Mutating a minibinder against a Bro-N domain-containing protein

The target is a Bro-N domain-containing protein from Bacteroidaceae.

Target sequence: MYEQKQKVVNHPLFGEIQVSQGEKGNTLYRAATVAERIGISDYKSYVGKTIKSYSIKIPKVNGLGYTTKMPIKFVDEDGIRSMLLIVCEQKIHRAMKDYKTQLTKL

Starting minibinder: MLSERDIAILREIAEDVRRFSRHFKNPEIKADFAVLLDLIERPLGEPERDALDVFEEILAEMRELRRRRSR

Predicted complex (target, then binder):
């Protein structure tokens, strides 16, 4: 099995972010970093469920000096689209909740 | 009626959508966001509209966009 190539790039929106290449030659982006930079709450309730994720095992040297492979979740461009929509929905829901609260005080 | 706070929230969301839309490569994703932007920004010129009606219309479109997968 060939190791998948990963690298860190500077993205204009996400800053330093780990990317990988998908099976179709498309770019995959580390989901946790996208979520942090977009500001999405509880991204794990979406990524891997309603948003397709790609688990990529990445070699990491542990504290004992042994190399292990940790599964890291990545998303494609369509996943980023869905995550942006979610954060916008969350902002609107907060506005509606505040609006209804103000109305009940009248 | 849309309060100044409601208007500010809509402008913030529209700016976020614009900022992110510029960096998508897929034209179908860009088109989806263009439709959404029109829906968010049109009420800014119609402040007499009911705020909850406006918000519910935008949420309905967002839910529809999330249900559909871009190609």
């Amino acid at each position: 099995m060939y190791e998948q190539k990963q690298k860190v790039v500077n993205h204009p929106l996400f800053g330093e972010i780990q990317v990988s290449q998908g099976e179709k030659g498309n770019t995959l982006y580390r989901a946790a970093t996208v979520a942090e930079r977009i500001g999405i709450s509880d991204y794990k309730s979406y990524v891997g469920k309603t948003i397709k994720s790609y688990s990529i095992k990445i070699p990491k040297v542990n504290g004992l000096g042994y190399t292990t492979k940790m599964p890291i979740k990545f998303v494609d461009e369509d996943g980023i689209r869905s995550m942006l929509l979610i954060v916008c929905e969350q902002k609107i829901h907060r506005a509606m909740k505040d609006y209804k609260t103000q109305l009940t005080k009248l | 009626m849309l309060s100044e706070r409601d208007i500010a929230i809509l402008r913030e969301i529209a700016e976020d959508v614009r900022r992110f839309s510029r960096h998508f490569k897929n034209p179908e994703i860009k088109a989806d966001f263009a439709v959404l932007l029109d829906l968010i920004e049109r009420p800014l010129g119609e402040p007499e509209r009911d705020a909850l009606d406006v918000f519910e219309e935008i949420l309905a479109e967002m839910r529809e966009l999330r249900r559909r997968r871009s190609r």

All structures and binding effects here are model predictions, not experimental findings.

Q: In the first round, how does p.Asp6Arg + p.Phe33Asn affect the bound state?

A: Its predicted stability is about the same. In the binder's first helix, Arg6 reaches target Tyr99 and hydrogen-bonds to Gln102, where Asp6 only grazed Tyr99. In the second helix, Asn33 gives up most of phenylalanine's contact with target Arg81 and Leu85. Gain and loss may cancel. The starting design remains the running best.

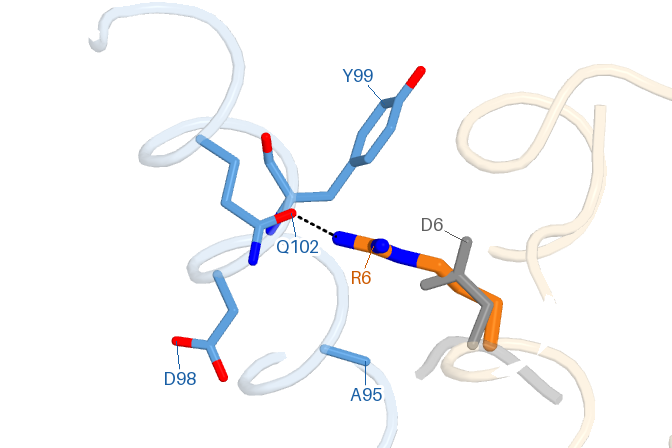
The p.Asp6Arg site with Ala95, Asp98, Tyr99 and Gln102, showing the old side chain in gray, the new in orange and target residues in blue. Throughout, dashed lines are the polar contacts of just the one model drawn; the text counts only contacts that most of the models share.

Q: Would p.Ile29Val + p.Ala51Pro make the binder better?

A: Probably, yes, by the prediction. Val29, in the second helix, keeps isoleucine's contact with target Arg81 but leaves Glu77. Pro51 meets target Tyr99, as alanine did. Proline often suits the start of a helix and may steady the third one here, though neither mutation is tested alone. Both are carried forward.

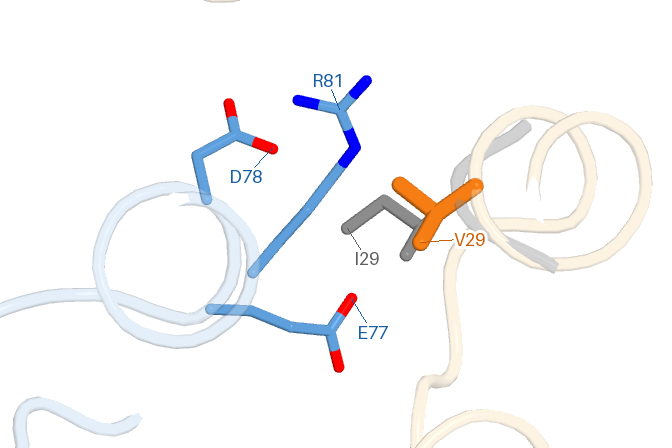
The p.Ile29Val site with target Glu77, Asp78 and Arg81.

Q: Which binds more strongly, p.Asp16Ile + p.Asp50Asn or the running best?

A: The running best, in the model. Binder Asp16 forms a salt bridge from the first helix to target Lys91, which isoleucine trades for nonpolar contact with Leu84 and Lys91. In the binder's loop, Asn50 loses aspartate's faint touch on target Tyr99. The missing charge pair is a plausible cost, and both mutations are dropped.

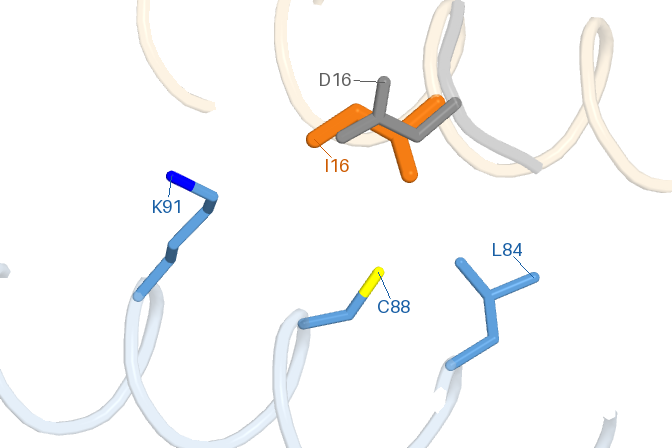
The p.Asp16Ile site with target Leu84, Cys88 and Lys91.

Q: What happens to binding with p.Met62Ile + p.Arg69Lys?

A: Predicted binding increases. Ile62, in the third helix, covers the same target residues as methionine: Leu85, Cys88 and Glu89. Lys69, in the tail, just brushes target Asp78 and no longer approaches the positive Arg81. Elsewhere, binder His23 gains a hydrogen bond to target His11 and contact with Tyr29. A less flexible side chain at 62 may help, but the credit cannot be divided. The pair joins the running best.

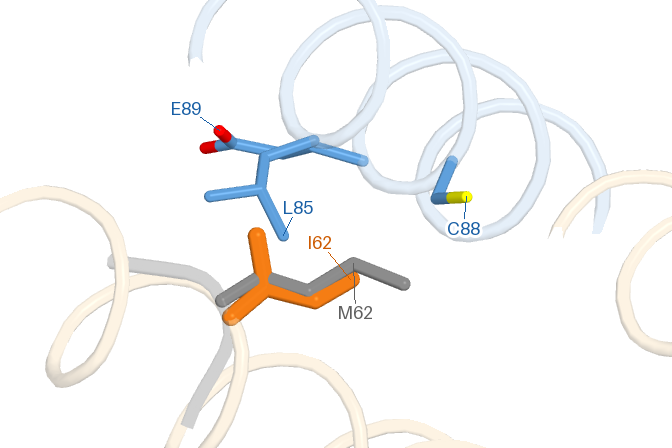
The p.Met62Ile site with target Leu85, Cys88 and Glu89.

Q: What does p.Phe20Gln + p.Pro51Glu do to the interaction?

A: It is predicted to loosen it greatly. Phe20, in the binder's first helix, lies against a greasy patch of target Leu13, Ile38 and Leu84. Polar glutamine loses Ile38 and probably suits that patch poorly. Glu51 hydrogen-bonds to target Tyr99 but gives up proline's rigid ring. Neither is kept.

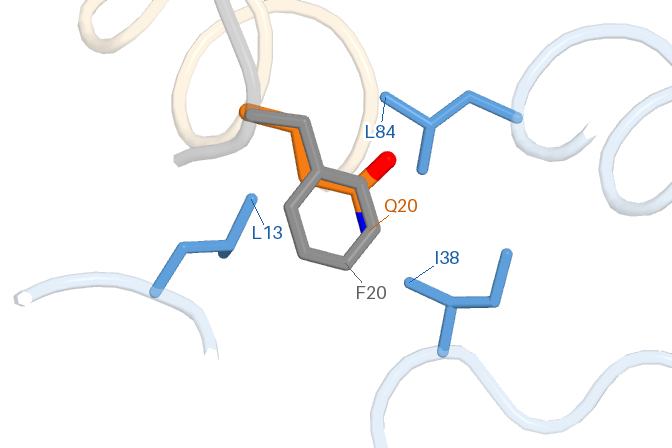
The p.Phe20Gln site with target Leu13, Ile38 and Leu84.

Q: Would you expect p.Ile9Arg + p.Phe55Met to help the binder engage the target?

A: No, predicted engagement is essentially unaffected. Arg9 retains the first helix's contact with target Ala95 and forms a salt bridge to Asp98, but binder Arg5 loses its own bridge to that residue. Met55, in the third helix, covers target Ile92, Ala95 and Met96 just as phenylalanine did. These look like even exchanges, and the running best stands.

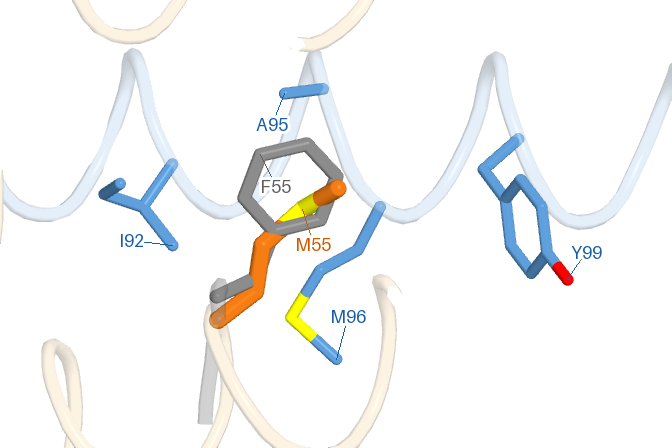
The p.Phe55Met site with target Ile92, Ala95, Met96 and Tyr99.

Q: What is the impact of p.Leu10Asn + p.Phe55Asn on the bound state?

A: The modelled bound state is about as stable as before. Binder position 10 only skims the target near Ile92 with either side chain. Asn55 keeps target Ile92 and Met96 but loses Ala95, and the salt bridge from binder Glu12 to target Lys91 disappears. The contacts do not explain why this costs so little. The pair is not adopted.

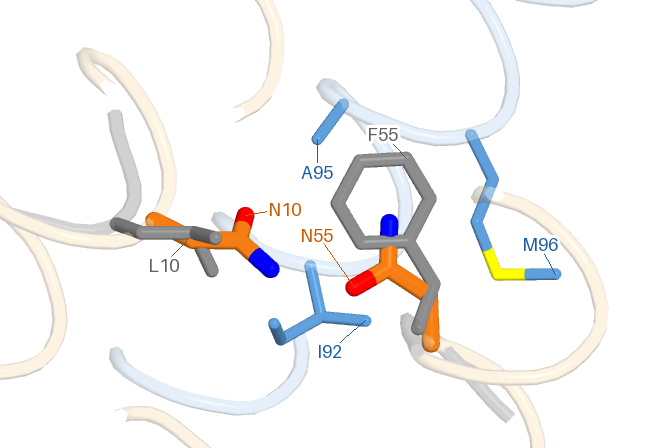
The p.Phe55Asn and p.Leu10Asn sites with target Ile92, Ala95 and Met96.

Q: Would p.Phe20Pro + p.Phe24His improve the binder?

A: Probably not; the prediction is worse. Pro20 loses target Ile38 and puts a poor helix former inside the first helix. In the following loop, Phe24 rested against target Ile80, Arg81 and Leu84, whereas histidine only grazes Glu77. Binder His23 also loses its hydrogen bond to target His11. Reduced nonpolar cover is a likely cause, and both mutations are discarded.

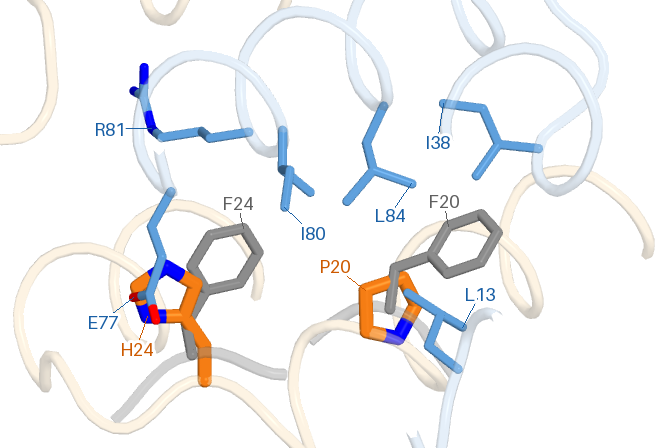
The p.Phe20Pro and p.Phe24His sites with target Leu13, Ile38, Glu77, Ile80, Arg81 and Leu84.

Q: How does p.Asp6Gln + p.Ile13Val + p.Lys25Thr rank against the running best?

A: The variant appears stronger in the model. Val13, in the first helix, preserves isoleucine's contacts with target Cys88, Lys91 and Ile92. Gln6 gains only a faint touch on target Tyr99, and loop position 25 makes no lasting contact before or after. The contacts offer no clear reason for the gain. All three mutations are carried forward.

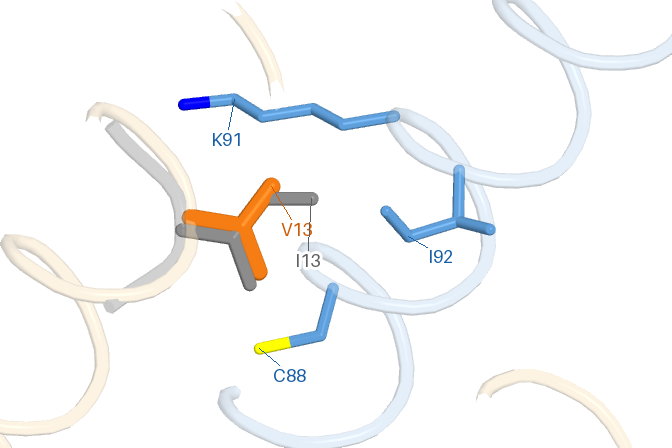
The p.Ile13Val site with target Cys88, Lys91 and Ile92.

Q: If p.Ile9Val + p.Leu52Gly + p.Leu59Phe is introduced, what happens to binding?

A: Computed binding decreases. Val9 keeps target Ala95 and adds Lys91, but the third helix loses ground. Glycine at 52 abandons leucine's contacts with target Met96, Tyr99 and Lys100, while Phe59 retains Glu89, Ile92 and His93 but misses Met96. Uncovering that hydrophobic methionine may be the cost. The running best stays.

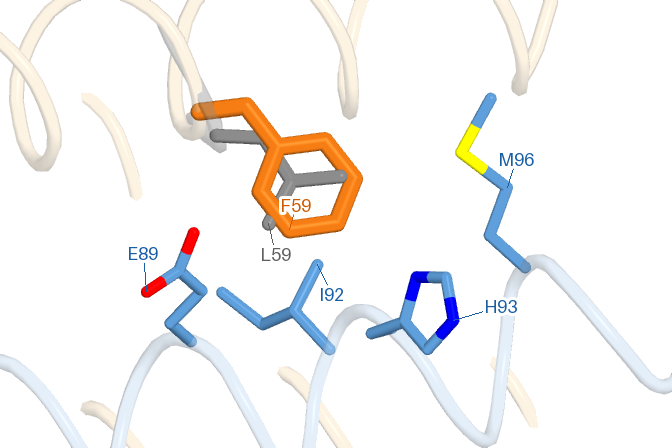
The p.Leu59Phe site with target Glu89, Ile92, His93 and Met96.

Q: What does p.Asp16Asn + p.Phe55Asn do to the interaction with the target?

A: It loosens the modelled interaction. Asn16 is close to aspartate in shape but uncharged, and the salt bridge to target Lys91 vanishes. Asn55 again loses target Ala95. Since Asn55 was tolerated in round 7, albeit in a different background, suspicion falls on the missing charge at 16. Neither mutation is retained.

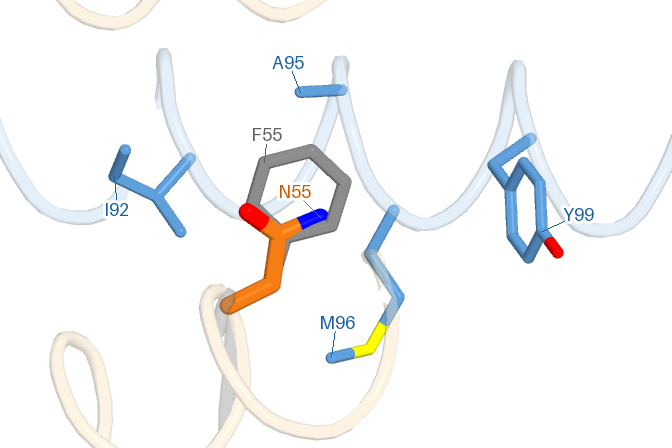
The p.Phe55Asn site with target Ile92, Ala95, Met96 and Tyr99.

Q: Should p.Leu52Lys + p.Ile62Tyr help the binder engage the target?

A: No, it is expected to hinder engagement severely. Lys52 loses leucine's hold on target Met96, Tyr99 and Lys100, perhaps repelled by that last residue. Tyr62 adds target Ile86 to Leu85, Cys88 and Glu89, but its ring may be too bulky where isoleucine fitted. The pair is rejected.

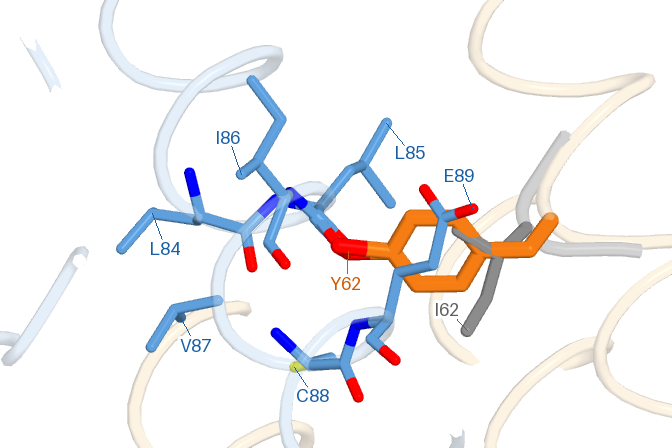
The p.Ile62Tyr site with target residues Leu84 through Glu89.

Q: How would you characterise the effect of p.Glu12Phe + p.Phe33Glu + p.Leu36Val on the bound state?

A: The predicted bound state is greatly destabilised. Phe12 cannot make glutamate's salt bridge to target Lys91. Glu33 largely withdraws from target Arg81, Leu84 and Leu85, while position 36 stays marginal to Leu85. Earlier rounds tolerated losing that bridge or Phe33 separately, so the combination, or a charge beside the leucines, may be responsible. None is kept.

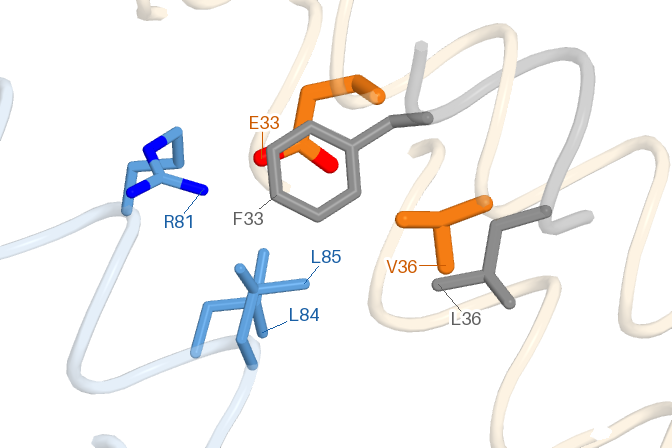
The p.Phe33Glu and p.Leu36Val sites with target Arg81, Leu84 and Leu85.

Q: Would p.Pro51Met + p.Ile62Phe + p.Arg63Ile make the binder better?

A: Probably not; it looks far worse in the prediction. Along the third helix, Met51 still meets target Tyr99, and Phe62 still meets Leu85, Cys88 and Glu89. Ile63, however, loses arginine's salt bridge to Glu89. That loss, crowding at 62 and removal of the proline could each contribute. The running best is unchanged.

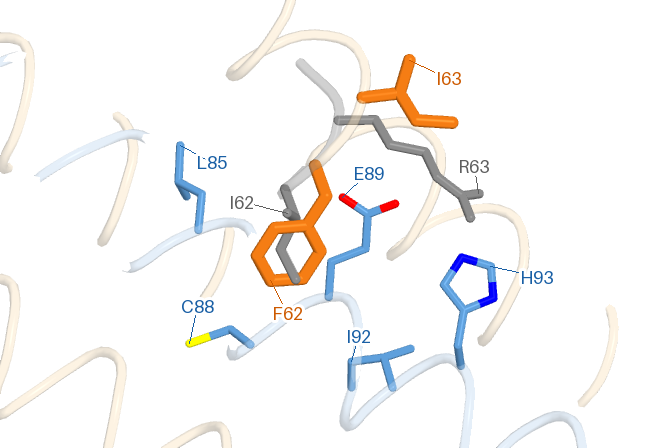
The p.Ile62Phe and p.Arg63Ile sites with target Leu85, Cys88, Glu89, Ile92 and His93.

Q: Which binds the target more strongly, p.Phe55Leu + p.Leu59Pro + p.Leu65Met or the running best?

A: The running best, by a wide predicted margin. Leu55 loses target Ile92, and Pro59 keeps only Ile92, giving up Glu89, His93 and Met96. Met65 preserves leucine's contact with target Leu85 and its backbone hydrogen bond to Arg81. A proline in the middle of the third helix is the likeliest culprit, since it breaks helical hydrogen bonding. All three are dropped.

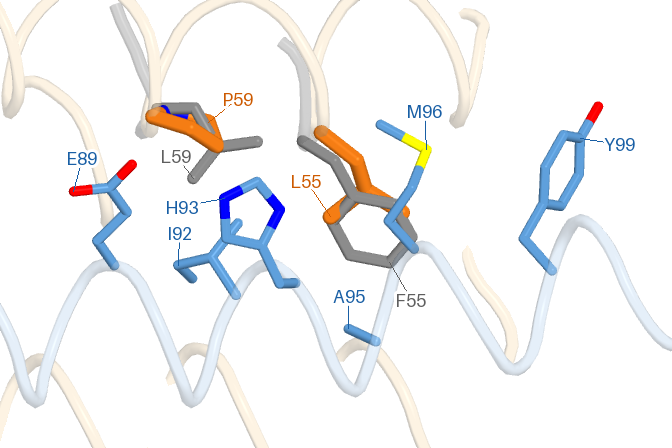
The p.Phe55Leu and p.Leu59Pro sites with target Glu89, Ile92, His93, Ala95, Met96 and Tyr99.

Q: What happens to binding if p.Leu36Tyr + p.Arg63Ser goes in?

A: Predicted binding falls sharply. Tyr36 reaches from the second helix to target Leu85 and Cys88, where leucine hardly met Leu85. Ser63 loses the salt bridge to target Glu89, echoing round 14. That may be the cost, or the tyrosine may push the binder out of position, as binder Val13 also loses target Ile92. The pair is set aside.

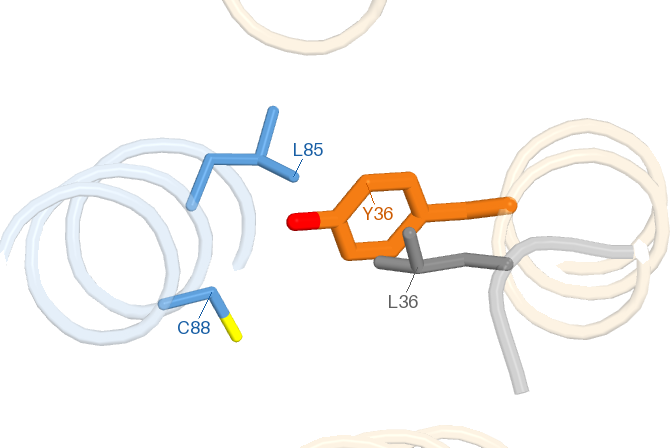
The p.Leu36Tyr site with target Leu85 and Cys88.

Q: What does p.Phe33Ile + p.Phe55Leu do to the interaction?

A: It loosens it, according to the model. Leu55 keeps phenylalanine's contacts with target Ile92, Ala95 and Met96. Ile33 only skims target Arg81 and Leu84 and loses Leu85, and binder Glu12 parts from target Lys91. Shorter reach at 33 may matter, although round 1 tolerated asparagine there alongside Arg6. Neither mutation is carried forward.

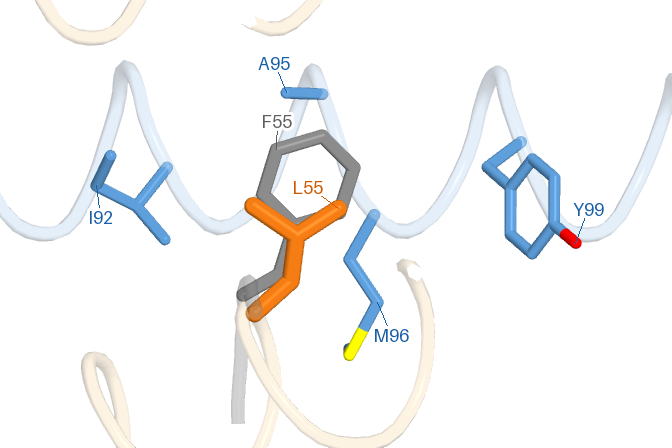
The p.Phe55Leu site with target Ile92, Ala95, Met96 and Tyr99.

Q: Would you expect p.Glu12Arg + p.Phe24Lys to help engagement?

A: No, it is predicted to hinder it. Arg12 replaces a salt bridge to target Lys91 with a like charge that hardly approaches it. Lys24 gains a bridge to target Glu77 but surrenders phenylalanine's contacts with Ile80 and Arg81. The new charge pair apparently cannot repay these losses, and the running best holds.

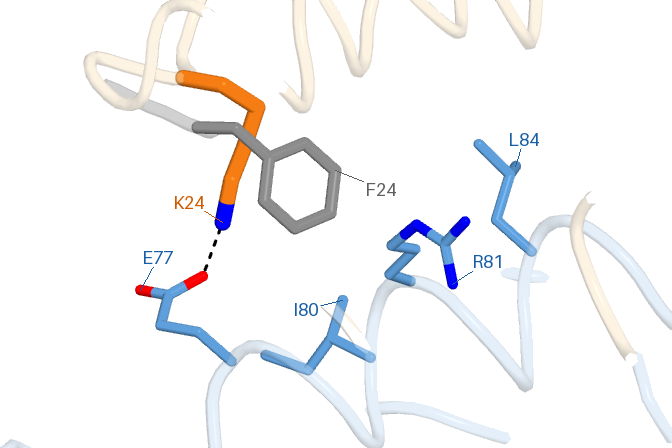
The p.Phe24Lys site with target Glu77, Ile80, Arg81 and Leu84.

Q: How does p.Glu56Leu + p.Leu65Tyr affect the bound state?

A: The computed bound state is destabilised. In the third helix, Leu56 makes fuller contact with target Met96 than glutamate did, and Tyr65 retains Leu85 and the backbone hydrogen bond to Arg81. Local contacts do not explain the drop, but binder Phe20 shifts away from target Phe14 and Ile38, suggesting a changed fit. Both mutations are dropped.

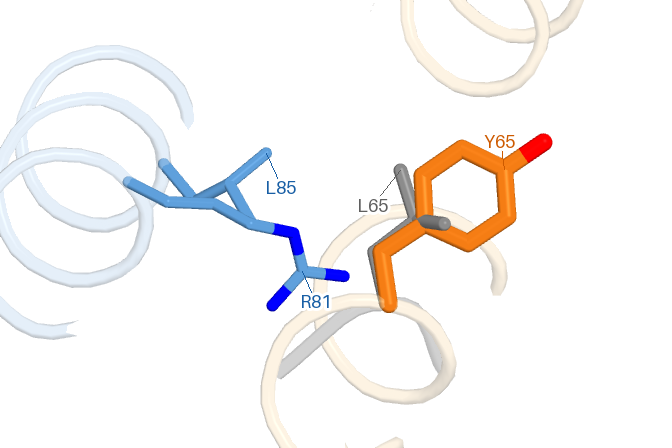
The p.Leu65Tyr site with target Arg81 and Leu85.

The overall best is the round 9 design, carrying p.Asp6Gln + p.Ile13Val + p.Lys25Thr + p.Ile29Val + p.Ala51Pro + p.Met62Ile + p.Arg69Lys. It is predicted to be far better than the start, with a confidently modelled interface.

Final minibinder: MLSERQIAILREVAEDVRRFSRHFTNPEVKADFAVLLDLIERPLGEPERDPLDVFEEILAEIRELRRRKSR

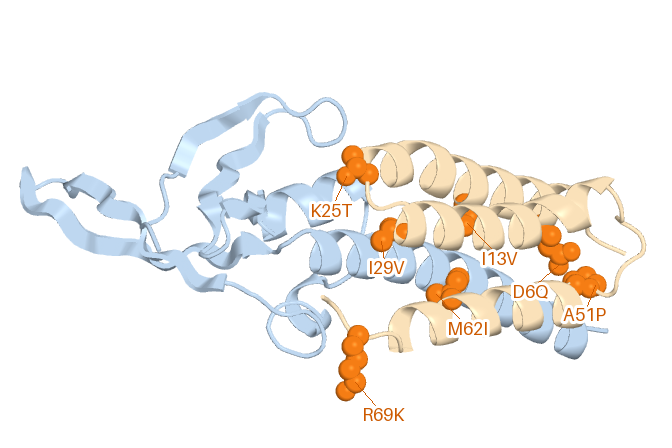
The whole final complex, with the target pale blue, the binder pale orange and side chains that differ from the start as orange spheres.

What does this target want? Mutations always came in groups, so preferences at single positions are inferences. The predictions favor nonpolar cover along the target helix from Leu84 to Tyr99, supplied by binder Val13, Phe33, Leu52, Leu59 and Ile62, with Pro51 beside target Tyr99. Binder position 55 shares that surface but appears more forgiving. At the other end, they favor binder Phe20 against target Leu13, Ile38 and Leu84, Phe24 against Ile80 and Arg81, and His23 hydrogen-bonding to His11 and Glu77.

Around that core, the predictions favor complementary charges: acidic binder residues facing target Lys91, especially Asp16 and less certainly Glu12, and Arg63 and Arg66 facing target Glu89. They argue against aromatic bulk at binder positions 36 and 62, proline inside a helix, and giving up the nonpolar side chains at 20, 24 and 52, even in exchange for a new salt bridge.